# Exploring a minibinder's interface with a bacterial HEPN domain

The target is a bacterial HEPN domain-containing protein.

Target sequence: MTKIDVIKRWKESGRKNFDVARDMMKLGHYDWALFMGQLALEKLLKGLVVKRTGKLPPPVHNLVQLAKAARLSFDTNKTANLTTITRFHIVARYDDVKYEFYKEATESYAEKWVKIIEEYFVWIQKLY

Starting minibinder sequence: DDESEELEKKFRAASKRLLDNAKDFSEEELKLAISFLKSIADIKAGNPAIVKIILDVIKEIESQ

Folding the sequences together gives this model.
């Protein structure tokens, strides 16, 4: 697979993740929607790392670390939001914390964060 | 009823997009997707049609 094909695959995988996040919002599965939204940004950032540096992306879920690896410039507000969104992947990994996340992920909570995730998805896409 | 049939249609459409997306999932992502699907099956236990859709999706993921 060529570098161009690798970048395209990361970018397309991220788009598909976000489509599933929207589906989960429509179905009322807000915890899963937030997890898929995080994964969408993660995939876009990993593809951008390859595009901007020619190097394999770090094998991490930390969106701040990936954004830095992609050589992005961003303010403290974006840092805080990317930190919060990163947590949506982490909490999904552990059954005890996952139940608390399910309860935390109300409709209004998920609507707020999916909107922020969508804004960041568009922002990162524009950097390709 | 009509509301239940509409929910089934939404689940089937979402399942098709999920399965297409899952072709690119890592082993960890597949495990997490199955975990979420199992949680939904528990919540939707009173709706056998939805539970069947979910179990079929899990089976298809596991057969990859």
């Amino acid at each position: 697979m060529t570098k161009i094909d690798v970048i395209k695959r990361w970018k397309e995988s991220g788009r598909k993740n976000f489509d599933v996040a929207r589906d989960m919002m429509k179905l009322g599965h807000y915890d899963w929607a937030l997890f898929m939204g995080q994964l969408a940004l993660e995939k876009l950032l990993k593809g951008l790392v390859v595009k901007r540096t020619g190097k394999l992306p770090p094998p991490v879920h930390n969106l701040v670390q990936l954004a830095k690896a992609a050589r992005l410039s961003f303010d403290t507000n974006k840092t805080a939001n990317l930190t919060t969104i990163t947590r949506f992947h982490i909490v999904a990994r552990y059954d005890d914390v996952k139940y608390e996340f399910y309860k935390e992920a109300t409709e209004s909570y998920a609507e707020k964060w999916v909107k922020i995730i969508e804004e960041y998805f568009v922002w990162i896409q524009k950097l390709y | 009823d009509d509301e239940s049939e509409e929910l089934e249609k939404k689940f089937r459409a979402a399942s098709k997009r999920l399965l297409d997306n899952a072709k690119d999932f890592s082993e960890e992502e597949l495990k997490l997707a199955i975990s979420f699907l199992k949680s939904i099956a528990d919540i939707k236990a009173g709706n056998p049609a939805i539970v069947k859709i979910i179990l079929d999706v899990i089976k298809e993921i596991e057969s990859q």

All structures and binding effects described here are computed, and none has been measured.

## 1. K10F

The binder's K10, in helix 1, only grazes target L27. Is K10F tolerated without loss of predicted affinity?

No, predicted affinity falls far below that of the starting design, which remains the template for further substitutions. The phenylalanine rests against target D23, K26 and L27. These added contacts don't explain the loss, though replacing a positive charge with an oily ring near D23 may be unfavorable.

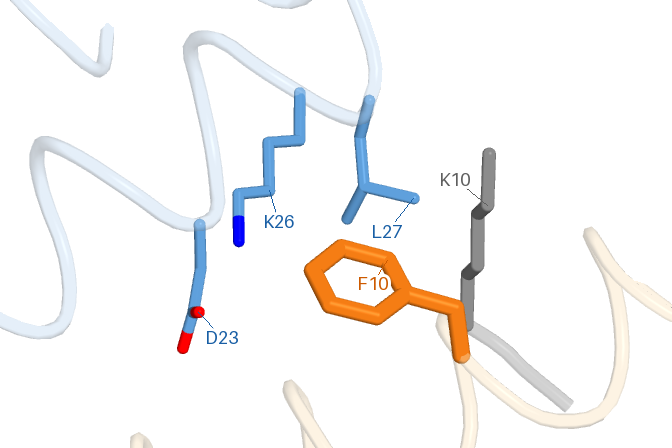
K10F beside target D23, K26 and L27, with the old side chain gray, the new one orange and target residues blue. Each close-up shows one of several predicted models, with close polar atoms joined by dashes; the text goes by what most predictions agree on, which may be fewer bonds.

## 2. I43R

In helix 2, binder I43 leans on target Y102. How would I43R change the interaction?

It likely wouldn't change it, according to the prediction, so the template keeps I43. Arginine also lies against Y102, and its long carbon stem may stand in for isoleucine.

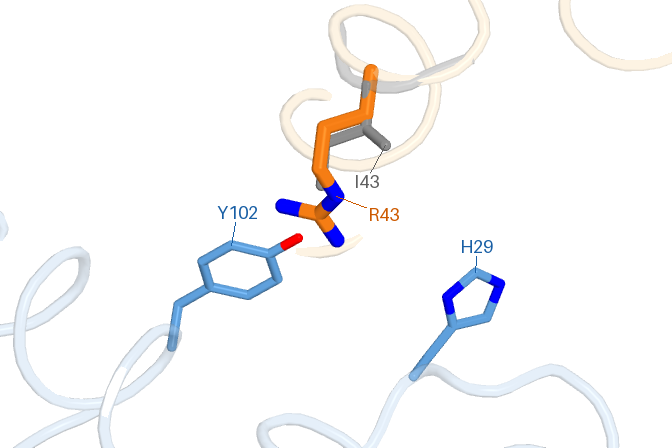
I43R with target H29 and Y102.

## 3. E29Q+F36L

Binder E29, in helix 2, touches target L39 and forms a salt bridge with K43, close to the like-charged E42. Farther along, binder F36 nestles among target D31, W32, F35, A92 and K98. Could E29Q+F36L give a tighter hold?

No, the predicted hold is far looser, and the pair is dropped. The variant cannot be placed reliably on the target. Leucine may be too small to fill the ring's partly aromatic pocket, but this step cannot separate the substitutions.

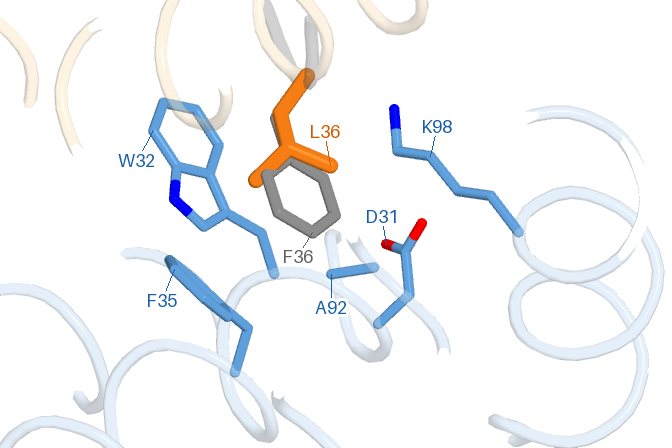
F36L, overlaid on the template's pose, among target D31, W32, F35, A92 and K98.

## 4. D24Y

Binder D24, at the end of helix 1, makes a salt bridge with target R9. What does D24Y do to binding?

It severely erodes predicted binding, so D24 stays. Tyrosine contacts target R9, S13 and K16 and makes a backbone hydrogen bond with K43, while binder R17 reaches target D19. However, the R9 bridge disappears, as do the bridge from binder D20 to target K16 and the contacts of binder N21 with target N17. The bulky ring probably disrupts more pairing than it repays.

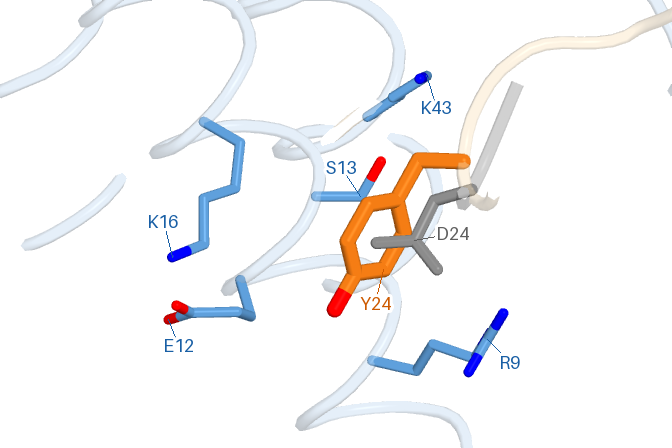
D24Y with target R9, E12, S13, K16 and K43.

## 5. N21K+K23E

In helix 1, binder N21 sits against target K16, N17 and V20, hydrogen bonding to N17, while binder K23 has no lasting target contact. Is N21K+K23E tolerated without loss of modelled affinity?

No, much of the modelled affinity is lost, and the template stands. No dependable bound arrangement emerges. A long, positive lysine could be crowded and repelled beside target K16, although K23E may also contribute.

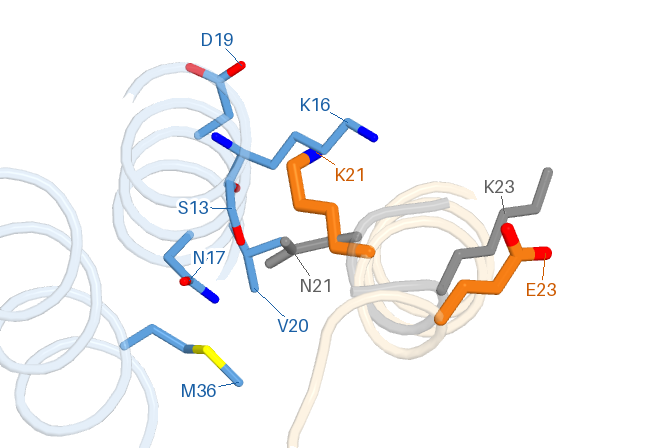
N21K+K23E with target S13, K16, N17, D19, V20 and M36.

## 6. F11W+I40N

Binder F11 in helix 1 contacts target L27 and H29, and binder I40 in helix 2 contacts target H29 and W32. How would F11W+I40N change the interaction?

It is predicted to weaken it, so neither substitution is kept. Both new residues retain those partners, the asparagine adds a hydrogen bond to H29, and binder D20 settles against target K16. Either a polar amide beside W32 or the larger ring at position 11 could be responsible.

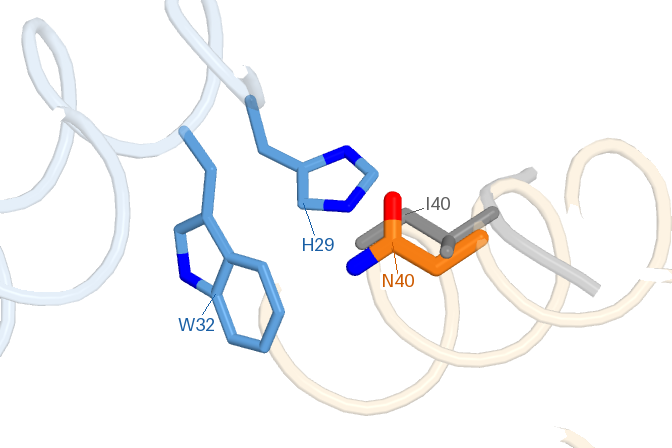
I40N beside target H29 and W32.

## 7. N21A

Binder N21 lies against target K16 and V20 and hydrogen bonds to N17. Could N21A give the binder a tighter hold?

Yes, the computed hold is tighter, and N21A joins the template. Alanine keeps only the K16 contact, and binder D20 now rests against that lysine too. A small, helix-favoring residue may let helix 1 seat more comfortably, which would also fit the lysine result in step 5. A hydrogen bond does not always repay the cost of stripping water from its partners.

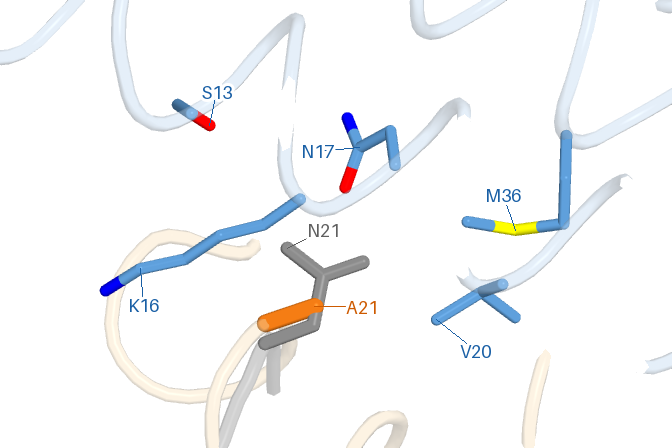
N21A with target S13, K16, N17, V20 and M36.

## 8. D20E+I40M

Binder D20, in helix 1, forms a salt bridge with target K16, while binder I40 meets target H29 and W32. How does D20E+I40M affect binding?

It leaves predicted binding about as is, and the pair is not adopted. Glutamate only brushes K16, while methionine keeps both of isoleucine's partners. The K16 bridge may be dispensable, unless methionine offsets its loss.

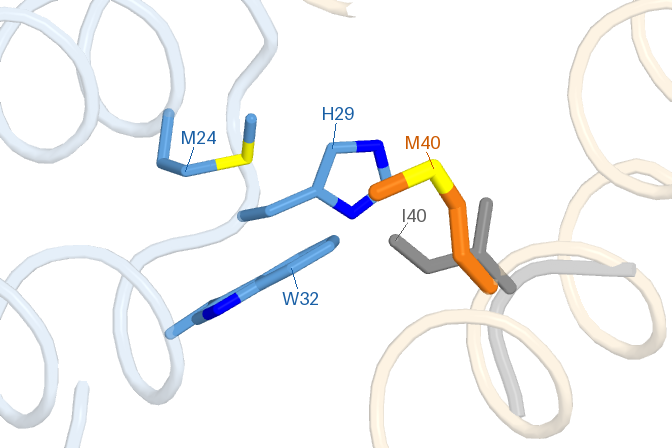
I40M with target M24, H29 and W32.

## 9. E29Q

Binder E29 touches target L39, near both the positive K43 and the negative E42. Is E29Q alone tolerated without loss of predicted affinity?

Yes, predicted affinity is essentially unchanged, and the template keeps E29. Glutamine still touches L39, binder D24 gains a backbone hydrogen bond with target K43, and binder E28 leans on target R93. Losing an attraction and a repulsion together may even out. This points to F36L as the likelier cause in step 3, although the template has since changed.

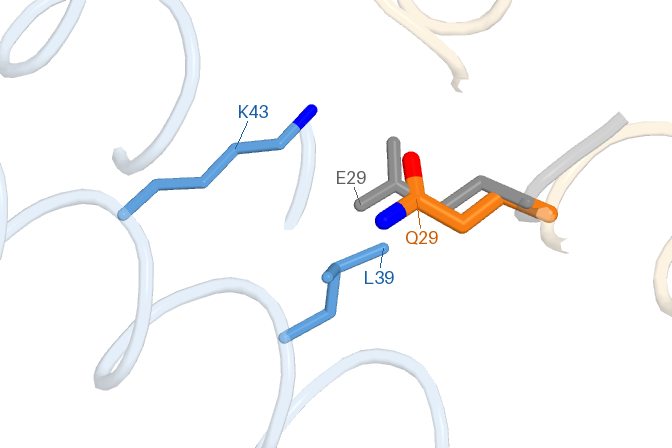
E29Q beside target L39 and K43.

## 10. I40N

Binder I40 presents a hydrophobic surface to target H29 and W32. How would I40N alone change the interaction?

It would weaken the modelled interaction, so I40 stays. Asparagine touches both residues and hydrogen bonds to H29, while binder R17 loses its packing against target D23. The rings apparently prefer a nonpolar neighbor, which could also account for step 6.

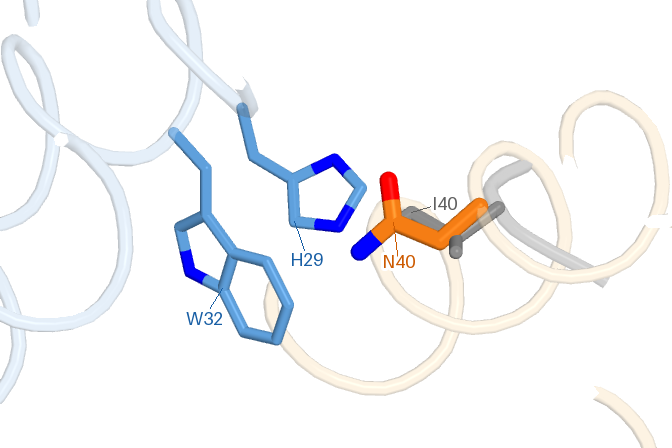
I40N against target H29 and W32.

## 11. I40M

The same binder isoleucine meets target H29 and W32 with a short, branched side chain. Could I40M alone tighten the hold?

No, the predicted hold stays similar, and the template is unchanged. Methionine reaches both rings. Set beside the asparagine result, this suggests that hydrophobic character matters more here than exact shape.

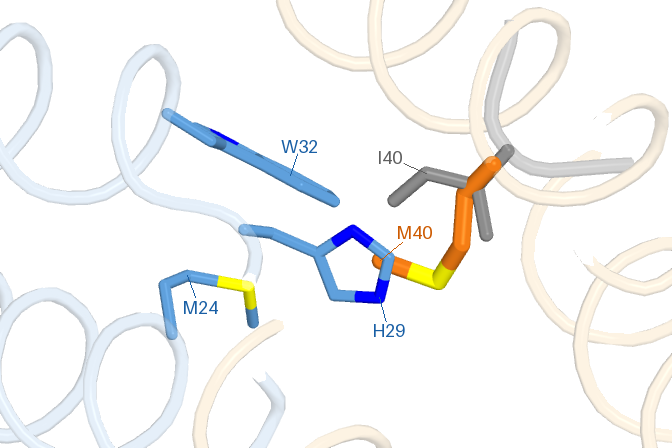
I40M near target M24, H29 and W32.

## 12. D20Y

Binder D20 both lies against target K16 and pairs with its charge. What does D20Y do to binding?

It leaves computed binding much the same, so D20 remains. Tyrosine lies along K16, and binder D24 picks up a salt bridge to that lysine, possibly compensating for the lost charge.

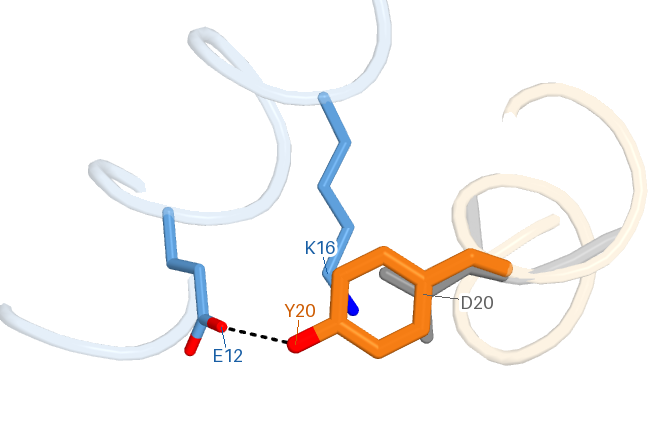
D20Y with target E12 and K16.

## 13. F25E

Binder F25, in the loop between helices 1 and 2, rests on target M36. Is F25E tolerated without loss of expected affinity?

No, expected affinity drops sharply, and F25 is retained. The prediction offers no trustworthy placement for the variant. Glutamate probably removes a hydrophobic anchor and puts a charge where water cannot easily reach it.

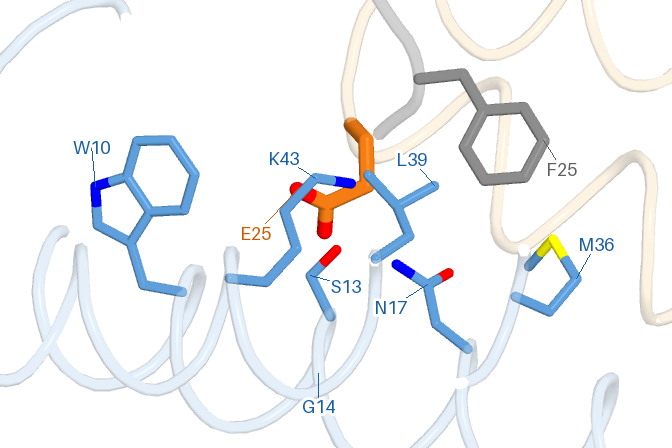
F25E, overlaid on the template's pose, with target W10, S13, G14, N17, M36, L39 and K43.

## 14. F11M

The ring of binder F11 touches target L27 and H29. How would F11M change the interaction?

It is predicted to make little difference, so the template keeps F11. Methionine holds on to L27 but loses H29, suggesting that an aromatic ring is optional here.

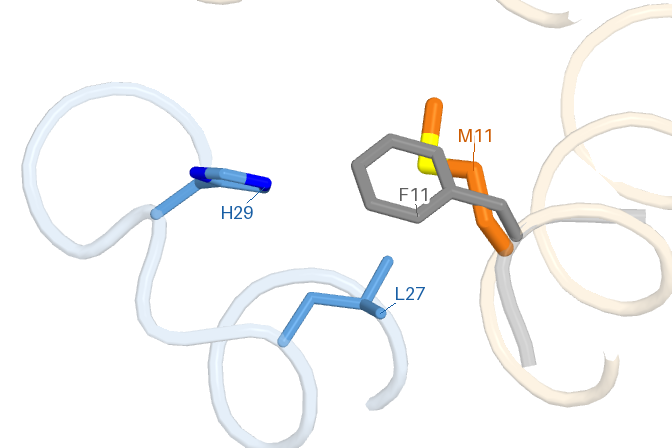
F11M beside target L27 and H29.

## 15. I40M+L55N

Binder I40 contacts target H29 and W32, whereas binder L55, in helix 3, has no consistent target partner. Could I40M+L55N give a tighter hold?

No, the modelled hold stays similar, and neither is carried forward. Methionine keeps both contacts, and the asparagine stays off the interface, which likely explains the resemblance to I40M alone.

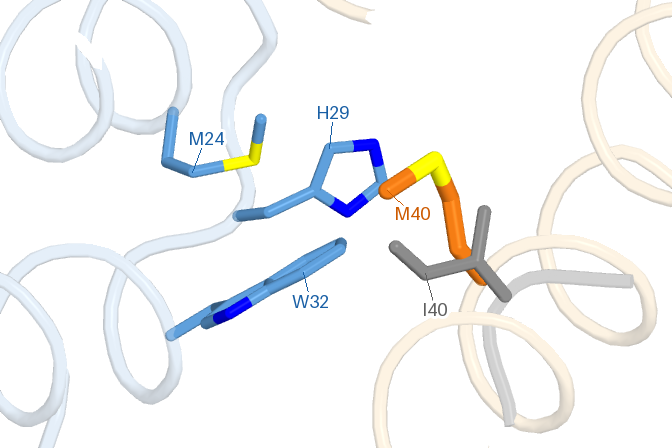
I40M alongside target M24, H29 and W32.

## 16. F11Y+L32I

Binder F11 meets target L27 and H29, and binder L32, in helix 2, sits against target F35 and R93. How does F11Y+L32I affect binding?

It boosts predicted binding, and both substitutions enter the template. Tyrosine preserves the ring's contacts and adds a hydrogen bond to H29, while isoleucine keeps leucine's partners. The gain could come from a polar bond added without sacrificing packing, from a better fit of isoleucine, or from both, since neither is tested alone.

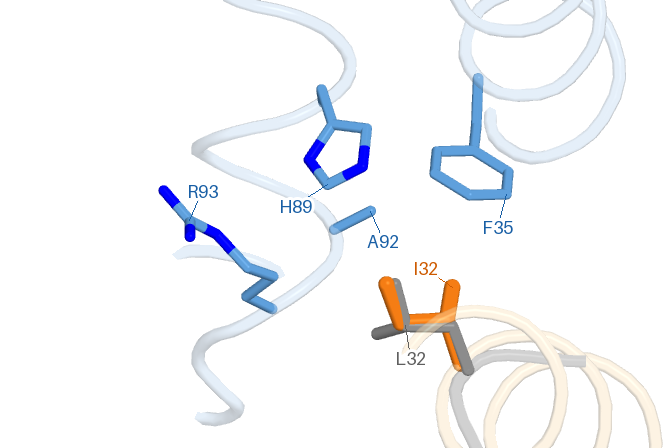
L32I with target F35, H89, A92 and R93.

## 17. S39R

Binder S39, in helix 2, makes only glancing contact with target K98. Is S39R tolerated without loss of predicted affinity?

Yes, predicted affinity is about the same, and the template keeps S39. Arginine forms a salt bridge with target D31 and touches Y102, but binder F36 loses contact with target K98. The changes may cancel.

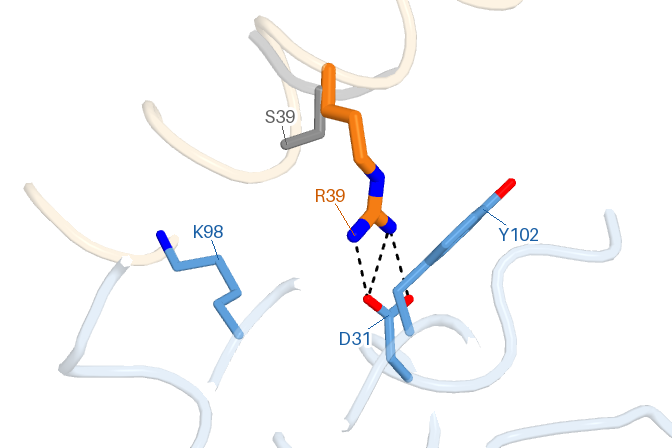
S39R with target D31, K98 and Y102.

## What this target wants from a binder

The best design carries F11Y+N21A+L32I and is predicted to bind far better than the starting one.

Final sequence: DDESEELEKKYRAASKRLLDAAKDFSEEELKIAISFLKSIADIKAGNPAIVKIILDVIKEIESQ

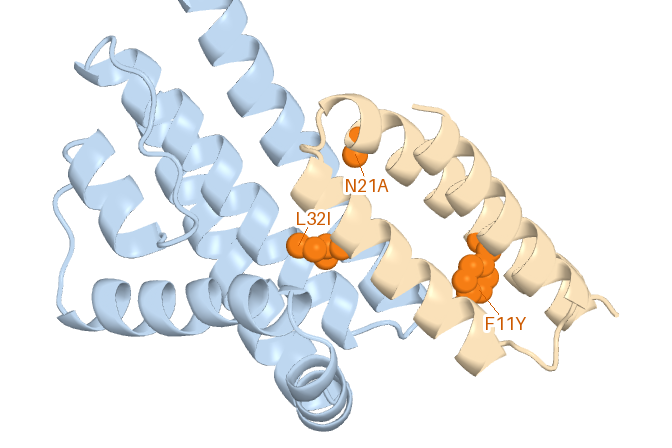
The final complex, with the target pale blue, the binder pale orange and side chains that differ from the start as orange spheres.

The predictions favor hydrophobic anchors: binder F25 on target M36, isoleucine or methionine at binder position 40 against target H29 and W32, and probably the full ring of binder F36 beside target W32 and F35. They prefer a small alanine at binder position 21. Tyrosine at 11 and isoleucine at 32 are favored as a pair.

Among the charged contacts, binder D24 facing target R9 looks worth keeping. Binder positions 20, 29, 39 and 43 are more forgiving, with little predicted change for the single substitutions tried.

The predictions argue against glutamate at binder position 25, asparagine at 40, phenylalanine at 10 and tyrosine at 24, and less certainly against lysine at 21 and leucine at 36. Added contacts alone are a poor guide, since several variants gain them and are still predicted to bind more weakly.